# Editing a minibinder against a putative CC-NBS-LRR resistance protein

Target, a putative CC-NBS-LRR resistance protein from Trifolieae, possibly a single domain of it: MWFKNELNCLPSIHKMTFTWCSHLKALPDWICNISSLQRIEMKSCYNLALLPDGMTRLTNLHTLEINSCPLLIEECQTKTSATWSKIDHIPNIGSSYGT

Starting binder: PPKEKEYAVEMEVYKNGEEIIREEIIIKNKEDFEKKAEEILEKAKKDPEKGKILKKLFLVINGLIEQLLGSIERRVSFEDDTYDYYMRMVELEQ

Predicted starting complex, target first:
């Protein structure tokens, strides 16, 4: 049972990369408690459509890379969307298909 | 009755490009992962640094595991100031 109260003890993680996580529909909110995160990469996560409301807590997040995640890219292209408001504080947002 | 799918979980930790930890387990679900992670941590009890590294790795994977199950292959990686952590999970044939 050591797992239940430990997620608040993930300091110093700087970068997370998710590749081919086809069942991942949303990033879990607990990631937003890792205040040291500087870079998140999502690659070929074909069903990923949602970012957690807590993305605004990631004040050190400098880069968000979205590659071949078509549902999330579509959401981000609608700049009046709730998804855009969660990430517009991030200096470098990359979105693309392929590579 | 339908069989519950099994997954190979390969985990590696690197320090300055050198592999320092490698673990491979076979799991059916989150509870199975938790049990096998506890077994590995118990074996690492005499090496507190290895235990800390493994605990961080397992905590991240455990927080994601239910969302990762069901995919044919998936990878998650992360890094802190000292280590690079890699996980690959592959569905096994029945």
């Amino acid at each position: 049972m050591w797992f239940k109260n430990e997620l608040n003890c993930l300091p110093s993680i700087h970068k997370m990369t998710f590749t081919w996580c086809s069942h991942l529909k949303a990033l879990p909110d607990w990631i937003c408690n890792i205040s040291s995160l500087q870079r998140i990469e999502m690659k070929s996560c074909y069903n990923l459509a949602l970012l957690p409301d807590g993305m605004t807590r990631l004040t050190n997040l400098h880069t968000l890379e979205i590659n071949s995640c078509p549902l999330l890219i579509e959401e981000c292209q609608t700049k009046t969307s709730a998804t855009w408001s969660k990430i517009d504080h991030i200096p470098n947002i990359g979105s693309s298909y392929g590579t | 009755p339908p069989k519950e799918k099994e997954y190979a979980v390969e985990m590696e930790v690197y320090k300055n490009g050198e592999e320092i930890i490698r673990e491979e387990i076979i799991i059916k679900n989150k509870e199975d992962f938790e049990k096998k992670a506890e077994e590995i941590l118990e074996k690492a009890k005499k090496d507190p640094e290895k235990g800390k590294i493994l605990k961080k790795l397992f905590l991240v994977i455990n927080g994601l595991i239910e969302q990762l199950l069901g995919s044919i292959e998936r990878r998650v990686s992360f890094e802190d100031d000292t280590y690079d952590y890699y996980m690959r999970m592959v569905e096994l044939e029945q």

In the starting model, the binder's first two helices met target Trp2 and Phe3, and the second helix continued past target Leu10, Phe18, Pro28 and Trp30. The binder's third strand paired with the target strand running from His14 to Thr19.

All structures were computed, as was every verdict on whether an edit strengthened, weakened or maintained binding; nothing was measured. Each mutant was made from, and compared with, the best design so far, called the current lead. Edited positions always belong to the binder.

## Phe58Tyr/Phe78Val

Phe58, in the second helix, lay against target Trp2 and Phe3, while Phe78, in the third strand, touched target Ile13 and Met16. The pair of edits was predicted to be severely damaging, and no reliable pose emerged. An added hydroxyl or a shortened side chain could each have disturbed hydrophobic packing, but their effects were not separated.

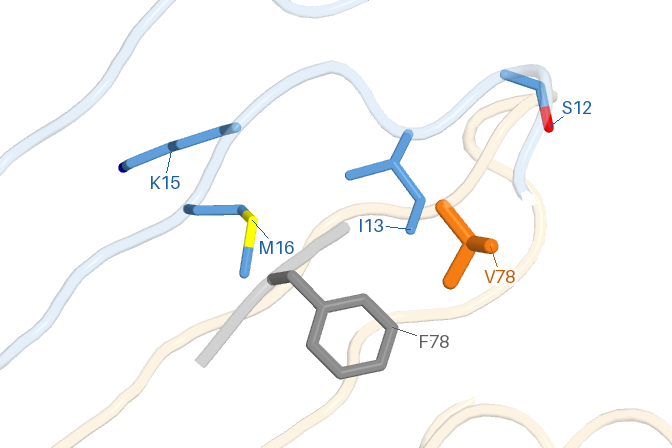
Phe78Val overlaid on the current lead's pose near target Ile13 and Met16, with the old side chain gray, the new one orange and target residues blue. These views use one predicted model apiece and draw its polar contacts as dashes; only those that persist from model to model count as bonds in the text.

## Leu59Lys

Leu59, in the second helix, touched target Phe3, Glu6, Leu7 and Leu10. Lysine was predicted to be tolerated, leaving the current lead in place. It met target Trp2, Glu6 and Leu10, and binder Glu34 gained a salt bridge to target Lys4. Lysine's hydrocarbon stem may have replaced enough of leucine's packing.

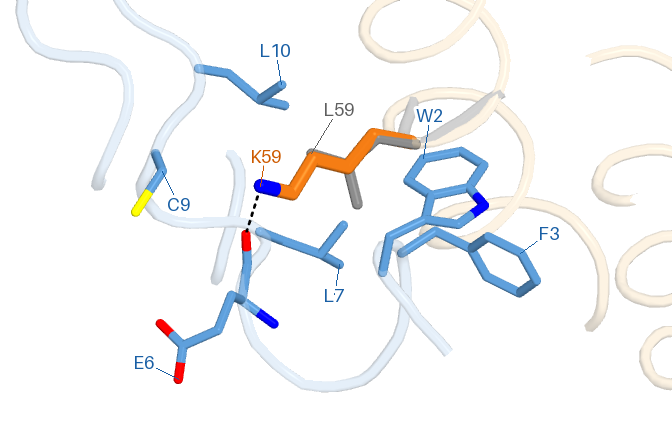
Leu59Lys among target Trp2, Phe3, Glu6, Leu7 and Leu10.

## Gly70Leu

Gly70, in the loop after the second helix, only grazed target His23. Leucine was expected to hurt, even though it packed against His23 and hydrogen-bonded to it through the backbone. Those contacts did not explain the decline; perhaps the loop needed glycine's conformational freedom.

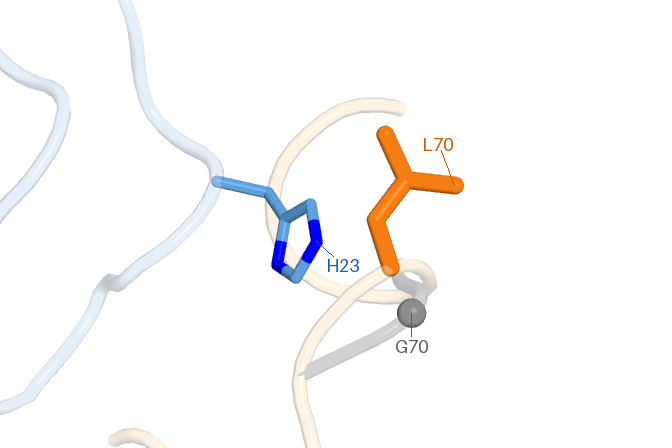
Gly70Leu beside target His23.

## Asn62Trp/Ser77Glu

Asn62, in the second helix, rested on target Phe3, and Ser77, in the third strand, paired backbones with target Thr17. This mutant was expected to hurt badly and could not be placed with confidence. Tryptophan's bulk or glutamate's charge may have been responsible.

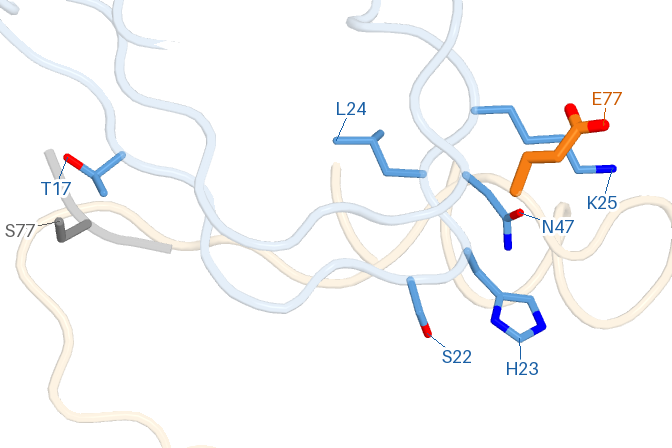
Ser77Glu overlaid on the current lead's pose near target Thr17, Ser22, His23 and Leu24.

## Leu59Asp

Aspartate replaced the leucine lying against target Phe3, Glu6, Leu7 and Leu10. Predicted binding was essentially unchanged, and the current lead stayed. Asp59 touched target Trp2 and Glu6, bringing like charges close together, while binder Ala37 gained contact with Trp2. Since either charge was accepted, position 59 was probably partly exposed to solvent.

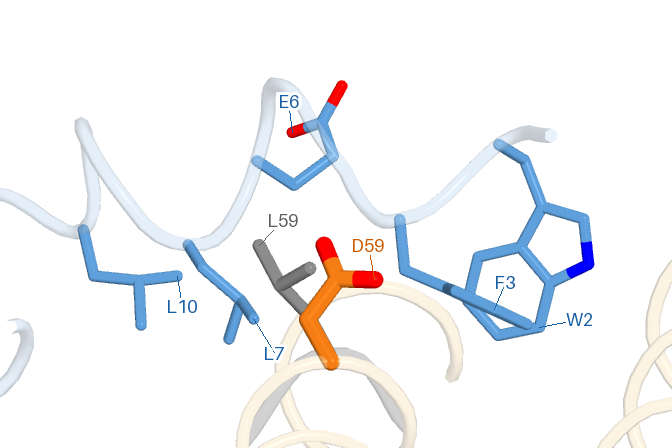
Leu59Asp with target Trp2, Phe3, Glu6, Leu7 and Leu10.

## Glu34Gln/Phe58Ile

Glu34, in the first helix, touched target Phe3, and Phe58 touched both Trp2 and Phe3. Together the edits were predicted to be tolerated, though not adopted. Gln34 retained its contact, Ile58 touched only Trp2, and binder Glu38 gained a hydrogen bond to that tryptophan. An aromatic ring at 58 appeared dispensable.

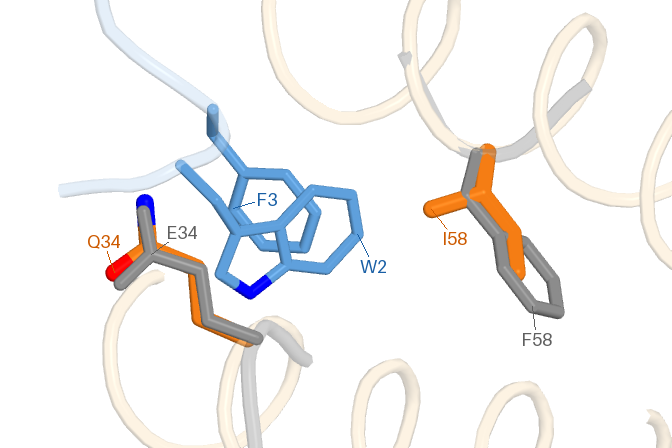
Glu34Gln/Phe58Ile next to target Trp2 and Phe3.

## Asp81Thr

Asp81, in the loop after the third strand, hydrogen-bonded to target His14. On its own, threonine was predicted to be highly damaging, and no dependable pose was found. A carboxylate is a good partner for histidine, and threonine's neutral, branched side chain probably could not secure this end of the strand pairing.

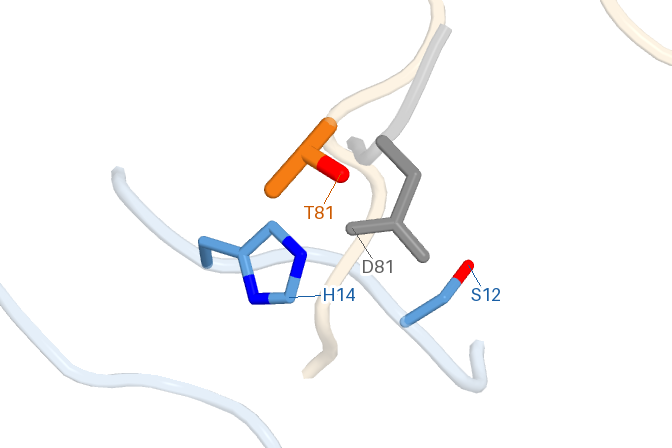
Asp81Thr overlaid on the current lead's pose near target Ser12 and His14.

## Glu73Gln/Arg75Phe

Both third-strand residues leaned on target Trp20, and Arg75 also paired backbones with target Thr19. The mutant was expected neither to help nor to hurt and was set aside. Gln73 stayed on Trp20, while Phe75 shifted its packing to Thr19. The backbone bond survived and may have mattered more than the side chain.

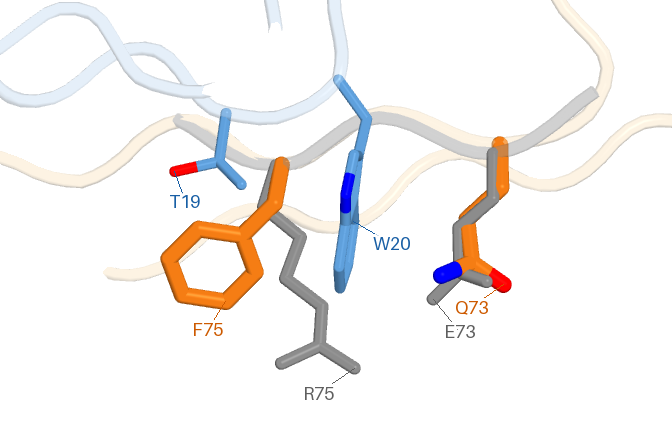
Glu73Gln/Arg75Phe beside target Thr19 and Trp20.

## Phe58Leu

Leucine replaced the ring that contacted target Trp2 and Phe3. The edit was predicted to be advantageous, and this mutant became the current lead.

Leu58 touched only Trp2, which also gained packing from binder Phe33 and Ala37 and a hydrogen bond from the Glu34 backbone. Binder Lys55 left Trp2, and binder Leu59 left target Leu7. The smaller side chain plausibly let the tryptophan settle between the helices. Isoleucine, tried alongside Glu34Gln, had brought no such gain, so shape may have mattered as well as size.

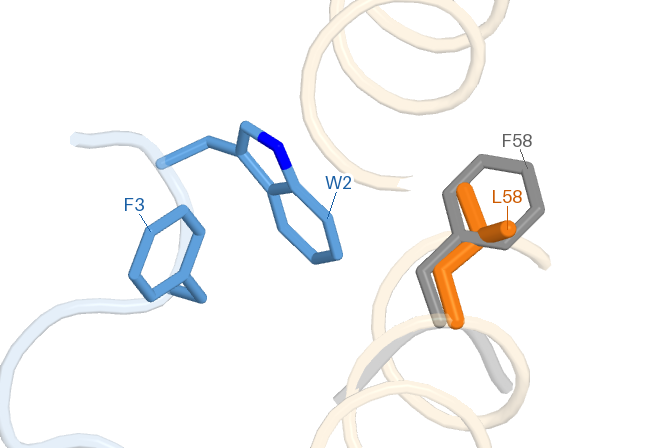
Phe58Leu with target Trp2 and Phe3.

## Leu64Tyr

Leu64, in the second helix, sat against target Phe18, Pro28 and Trp30. Tyrosine was expected to hurt substantially. It kept the same partners, and binder Val60 gained contact with Trp30, so lost contacts were not the explanation. This hydrophobic patch may have accommodated a large, hydroxyl-bearing ring poorly.

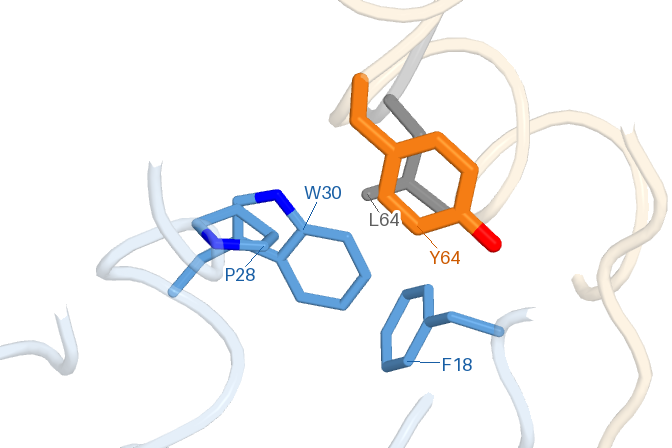
Leu64Tyr against target Phe18, Pro28 and Trp30.

## Arg75Lys/Phe78Tyr

Arg75 bonded to the backbone of target Thr19 and touched Trp20, while Phe78 lay on target Ile13 and Met16. The combination was predicted to be very damaging. Both replacements kept those contacts, although binder Phe33 lost target Trp2. Because position 75 had accepted a more drastic change, the hydroxyl at 78 was the likelier cause, but neither edit was isolated.

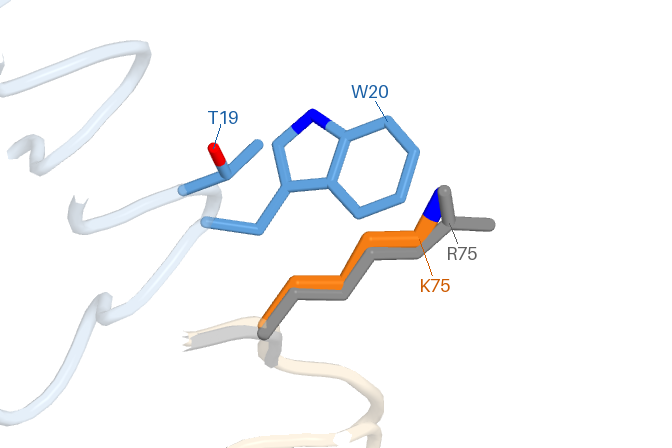
Arg75Lys beside target Thr19 and Trp20.

## Leu59Val/Leu64Phe

In the current lead, Leu59 touched target Trp2, Phe3, Glu6 and Leu10, and Leu64 touched target Phe18, Pro28 and Trp30. These edits were expected to hurt. Val59 exchanged Phe3 for Leu7, Phe64 additionally reached target Met16 and Ile31, and binder Phe33 and Asn62 lost Trp2. A ring may again have crowded position 64, though valine also suits helices less well than leucine.

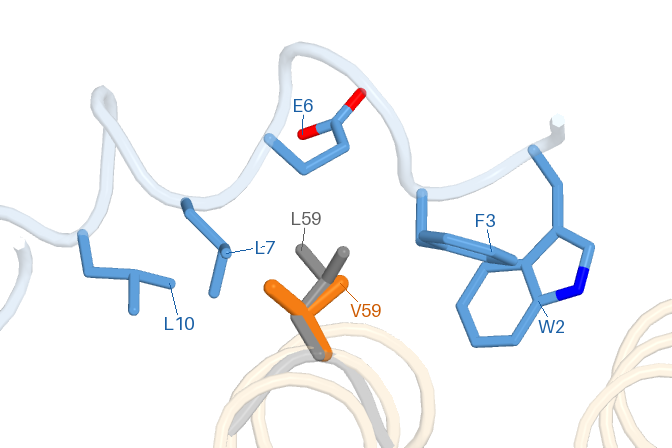
Leu59Val among target Trp2, Phe3, Glu6, Leu7 and Leu10.

## Glu34Asn

Glu34 touched target Phe3 and hydrogen-bonded to Trp2 through its own backbone. Asparagine was predicted to be tolerated, without displacing the current lead. It kept both interactions and added a hydrogen bond to Trp2, while binder Phe33 lost contact with that residue. The negative charge at 34 seemed unnecessary.

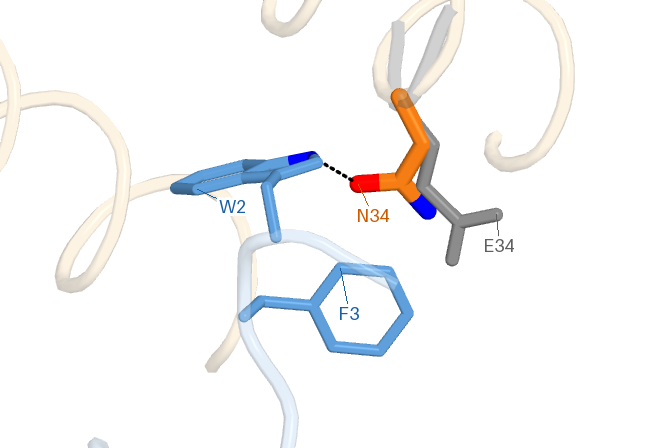
Glu34Asn next to target Trp2 and Phe3.

## Leu59Gln/Ser77Lys

Leu59 packed against target Trp2, Phe3, Glu6 and Leu10, and Ser77 paired backbones with target Thr17. The mutant was predicted to be damaging. Gln59 merely brushed the target, whereas Lys77 kept the backbone bond and added packing on Thr17. Looser contact at 59 may have contributed, but that position had accepted polar residues before, so Lys77 remained a suspect.

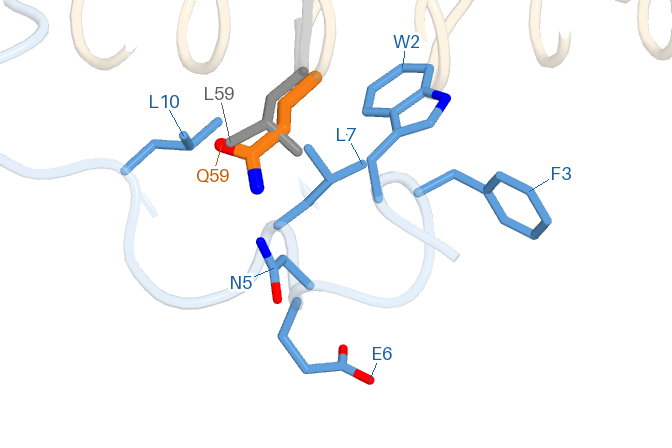
Leu59Gln near target Trp2, Asn5, Glu6 and Leu10.

## Leu59Tyr

Tyrosine took the place of the leucine touching target Trp2, Phe3, Glu6 and Leu10. This edit was expected to hurt. The ring met target Phe3, Leu7, Cys9 and Leu10, giving up Trp2 and Glu6, both of which lysine and aspartate had touched. Its rigid bulk probably fitted this spot less well.

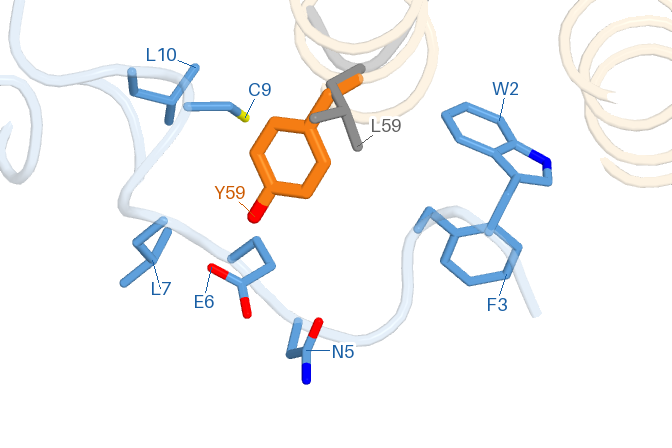
Leu59Tyr with target Trp2, Phe3, Glu6, Leu7, Cys9 and Leu10.

## Glu73Gln/Asp80Glu

Glu73 rested on target Trp20, and Asp80, just beyond the third strand, touched target Ser12. The pair was predicted to be severely damaging. The binder adopted a different pose in which neither new residue held a consistent target contact. Glu73Gln had been tolerated in an earlier combination, which pointed tentatively to the longer side chain at 80 upsetting the loop.

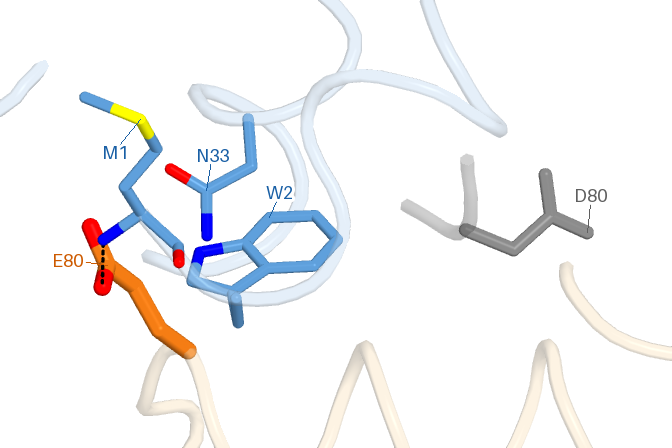
Asp80Glu near target Met1, Trp2 and Asn33, with the current lead overlaid on the mutant's pose.

## Ser71Ala/Arg74Ala

Ser71, in the loop before the third strand, hydrogen-bonded to target Ser22 and the His23 backbone. Arg74, in that strand, touched target Cys21. The edits were expected to help, and the mutant became the current lead.

Ala71 gave up the hydrogen bonds and only skimmed target Trp20, Ser22 and His23, while Ala74 still touched Cys21. The contacts did not account for the gain. Smaller side chains may have eased the fit, but neither edit could be credited alone.

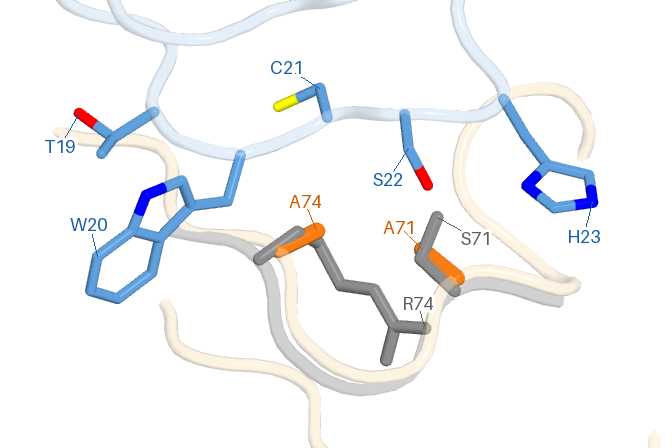
Ser71Ala/Arg74Ala near target Trp20, Cys21, Ser22 and His23.

## Leu59Met/Glu79Gln

Leu59 touched target Trp2, Phe3, Glu6 and Leu10. Glu79, in the third strand, paired backbones with target His14 and Lys15 and packed on Lys15. The mutant was predicted to be tolerated and was not kept. Met59 retained all but Phe3, and Gln79 preserved its contacts, suggesting that backbone pairing mattered more than charge at 79.

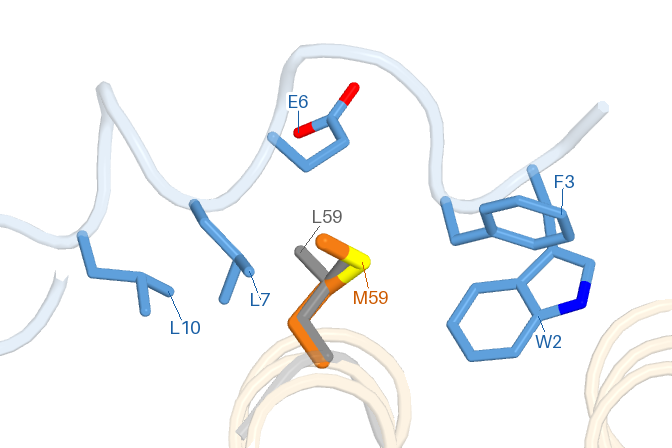
Leu59Met among target Trp2, Phe3, Glu6, Leu7 and Leu10.

## The final design

The best design carried Phe58Leu/Ser71Ala/Arg74Ala. It was predicted to be greatly improved over the start, with a confidently modelled interface.

Final binder: PPKEKEYAVEMEVYKNGEEIIREEIIIKNKEDFEKKAEEILEKAKKDPEKGKILKKLLLVINGLIEQLLGAIEARVSFEDDTYDYYMRMVELEQ

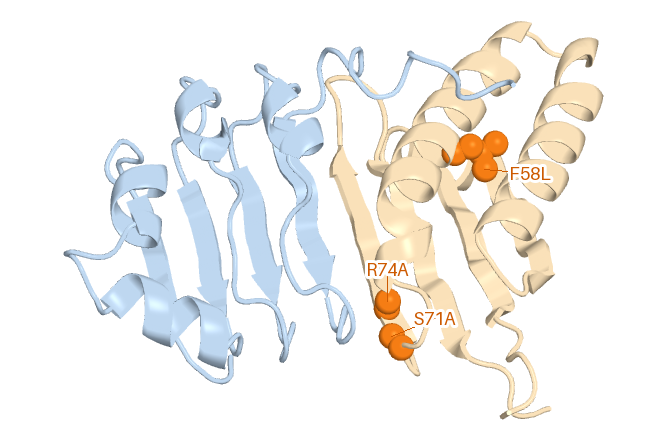
The final complex, with the target pale blue, the binder pale orange and side chains that differ from the start as orange spheres.

## What the predictions favor

At the target's N-terminal end, the predictions favored enclosing Trp2 with binder Phe33, Ala37, Leu41 and a leucine at 58. Position 34 accepted an amide. Position 59 accepted leucine, methionine or even lysine or aspartate, but tyrosine was disfavored.

Against target Phe18, Pro28 and Trp30, leucine was preferred at binder position 64. Both mutants with a ring there fared worse, although only tyrosine was tested alone.

Along target His14 to Thr19, the modelled interface rested on backbone pairing by binder residues 75, 77 and 79, with some side-chain freedom at 75 and 79. Asp81, facing target His14, was the clearest polar residue to preserve. Paired edits also cautioned, less conclusively, against replacing binder Asn62, Ser77, Phe78 or Asp80.

Near target Cys21 to His23, the predictions favored small binder residues: glycine at 70, and alanines together at 71 and 74. Adding bulk simply to gain contacts was the habit to avoid, since several mutants touched more of the target yet were predicted to bind less well.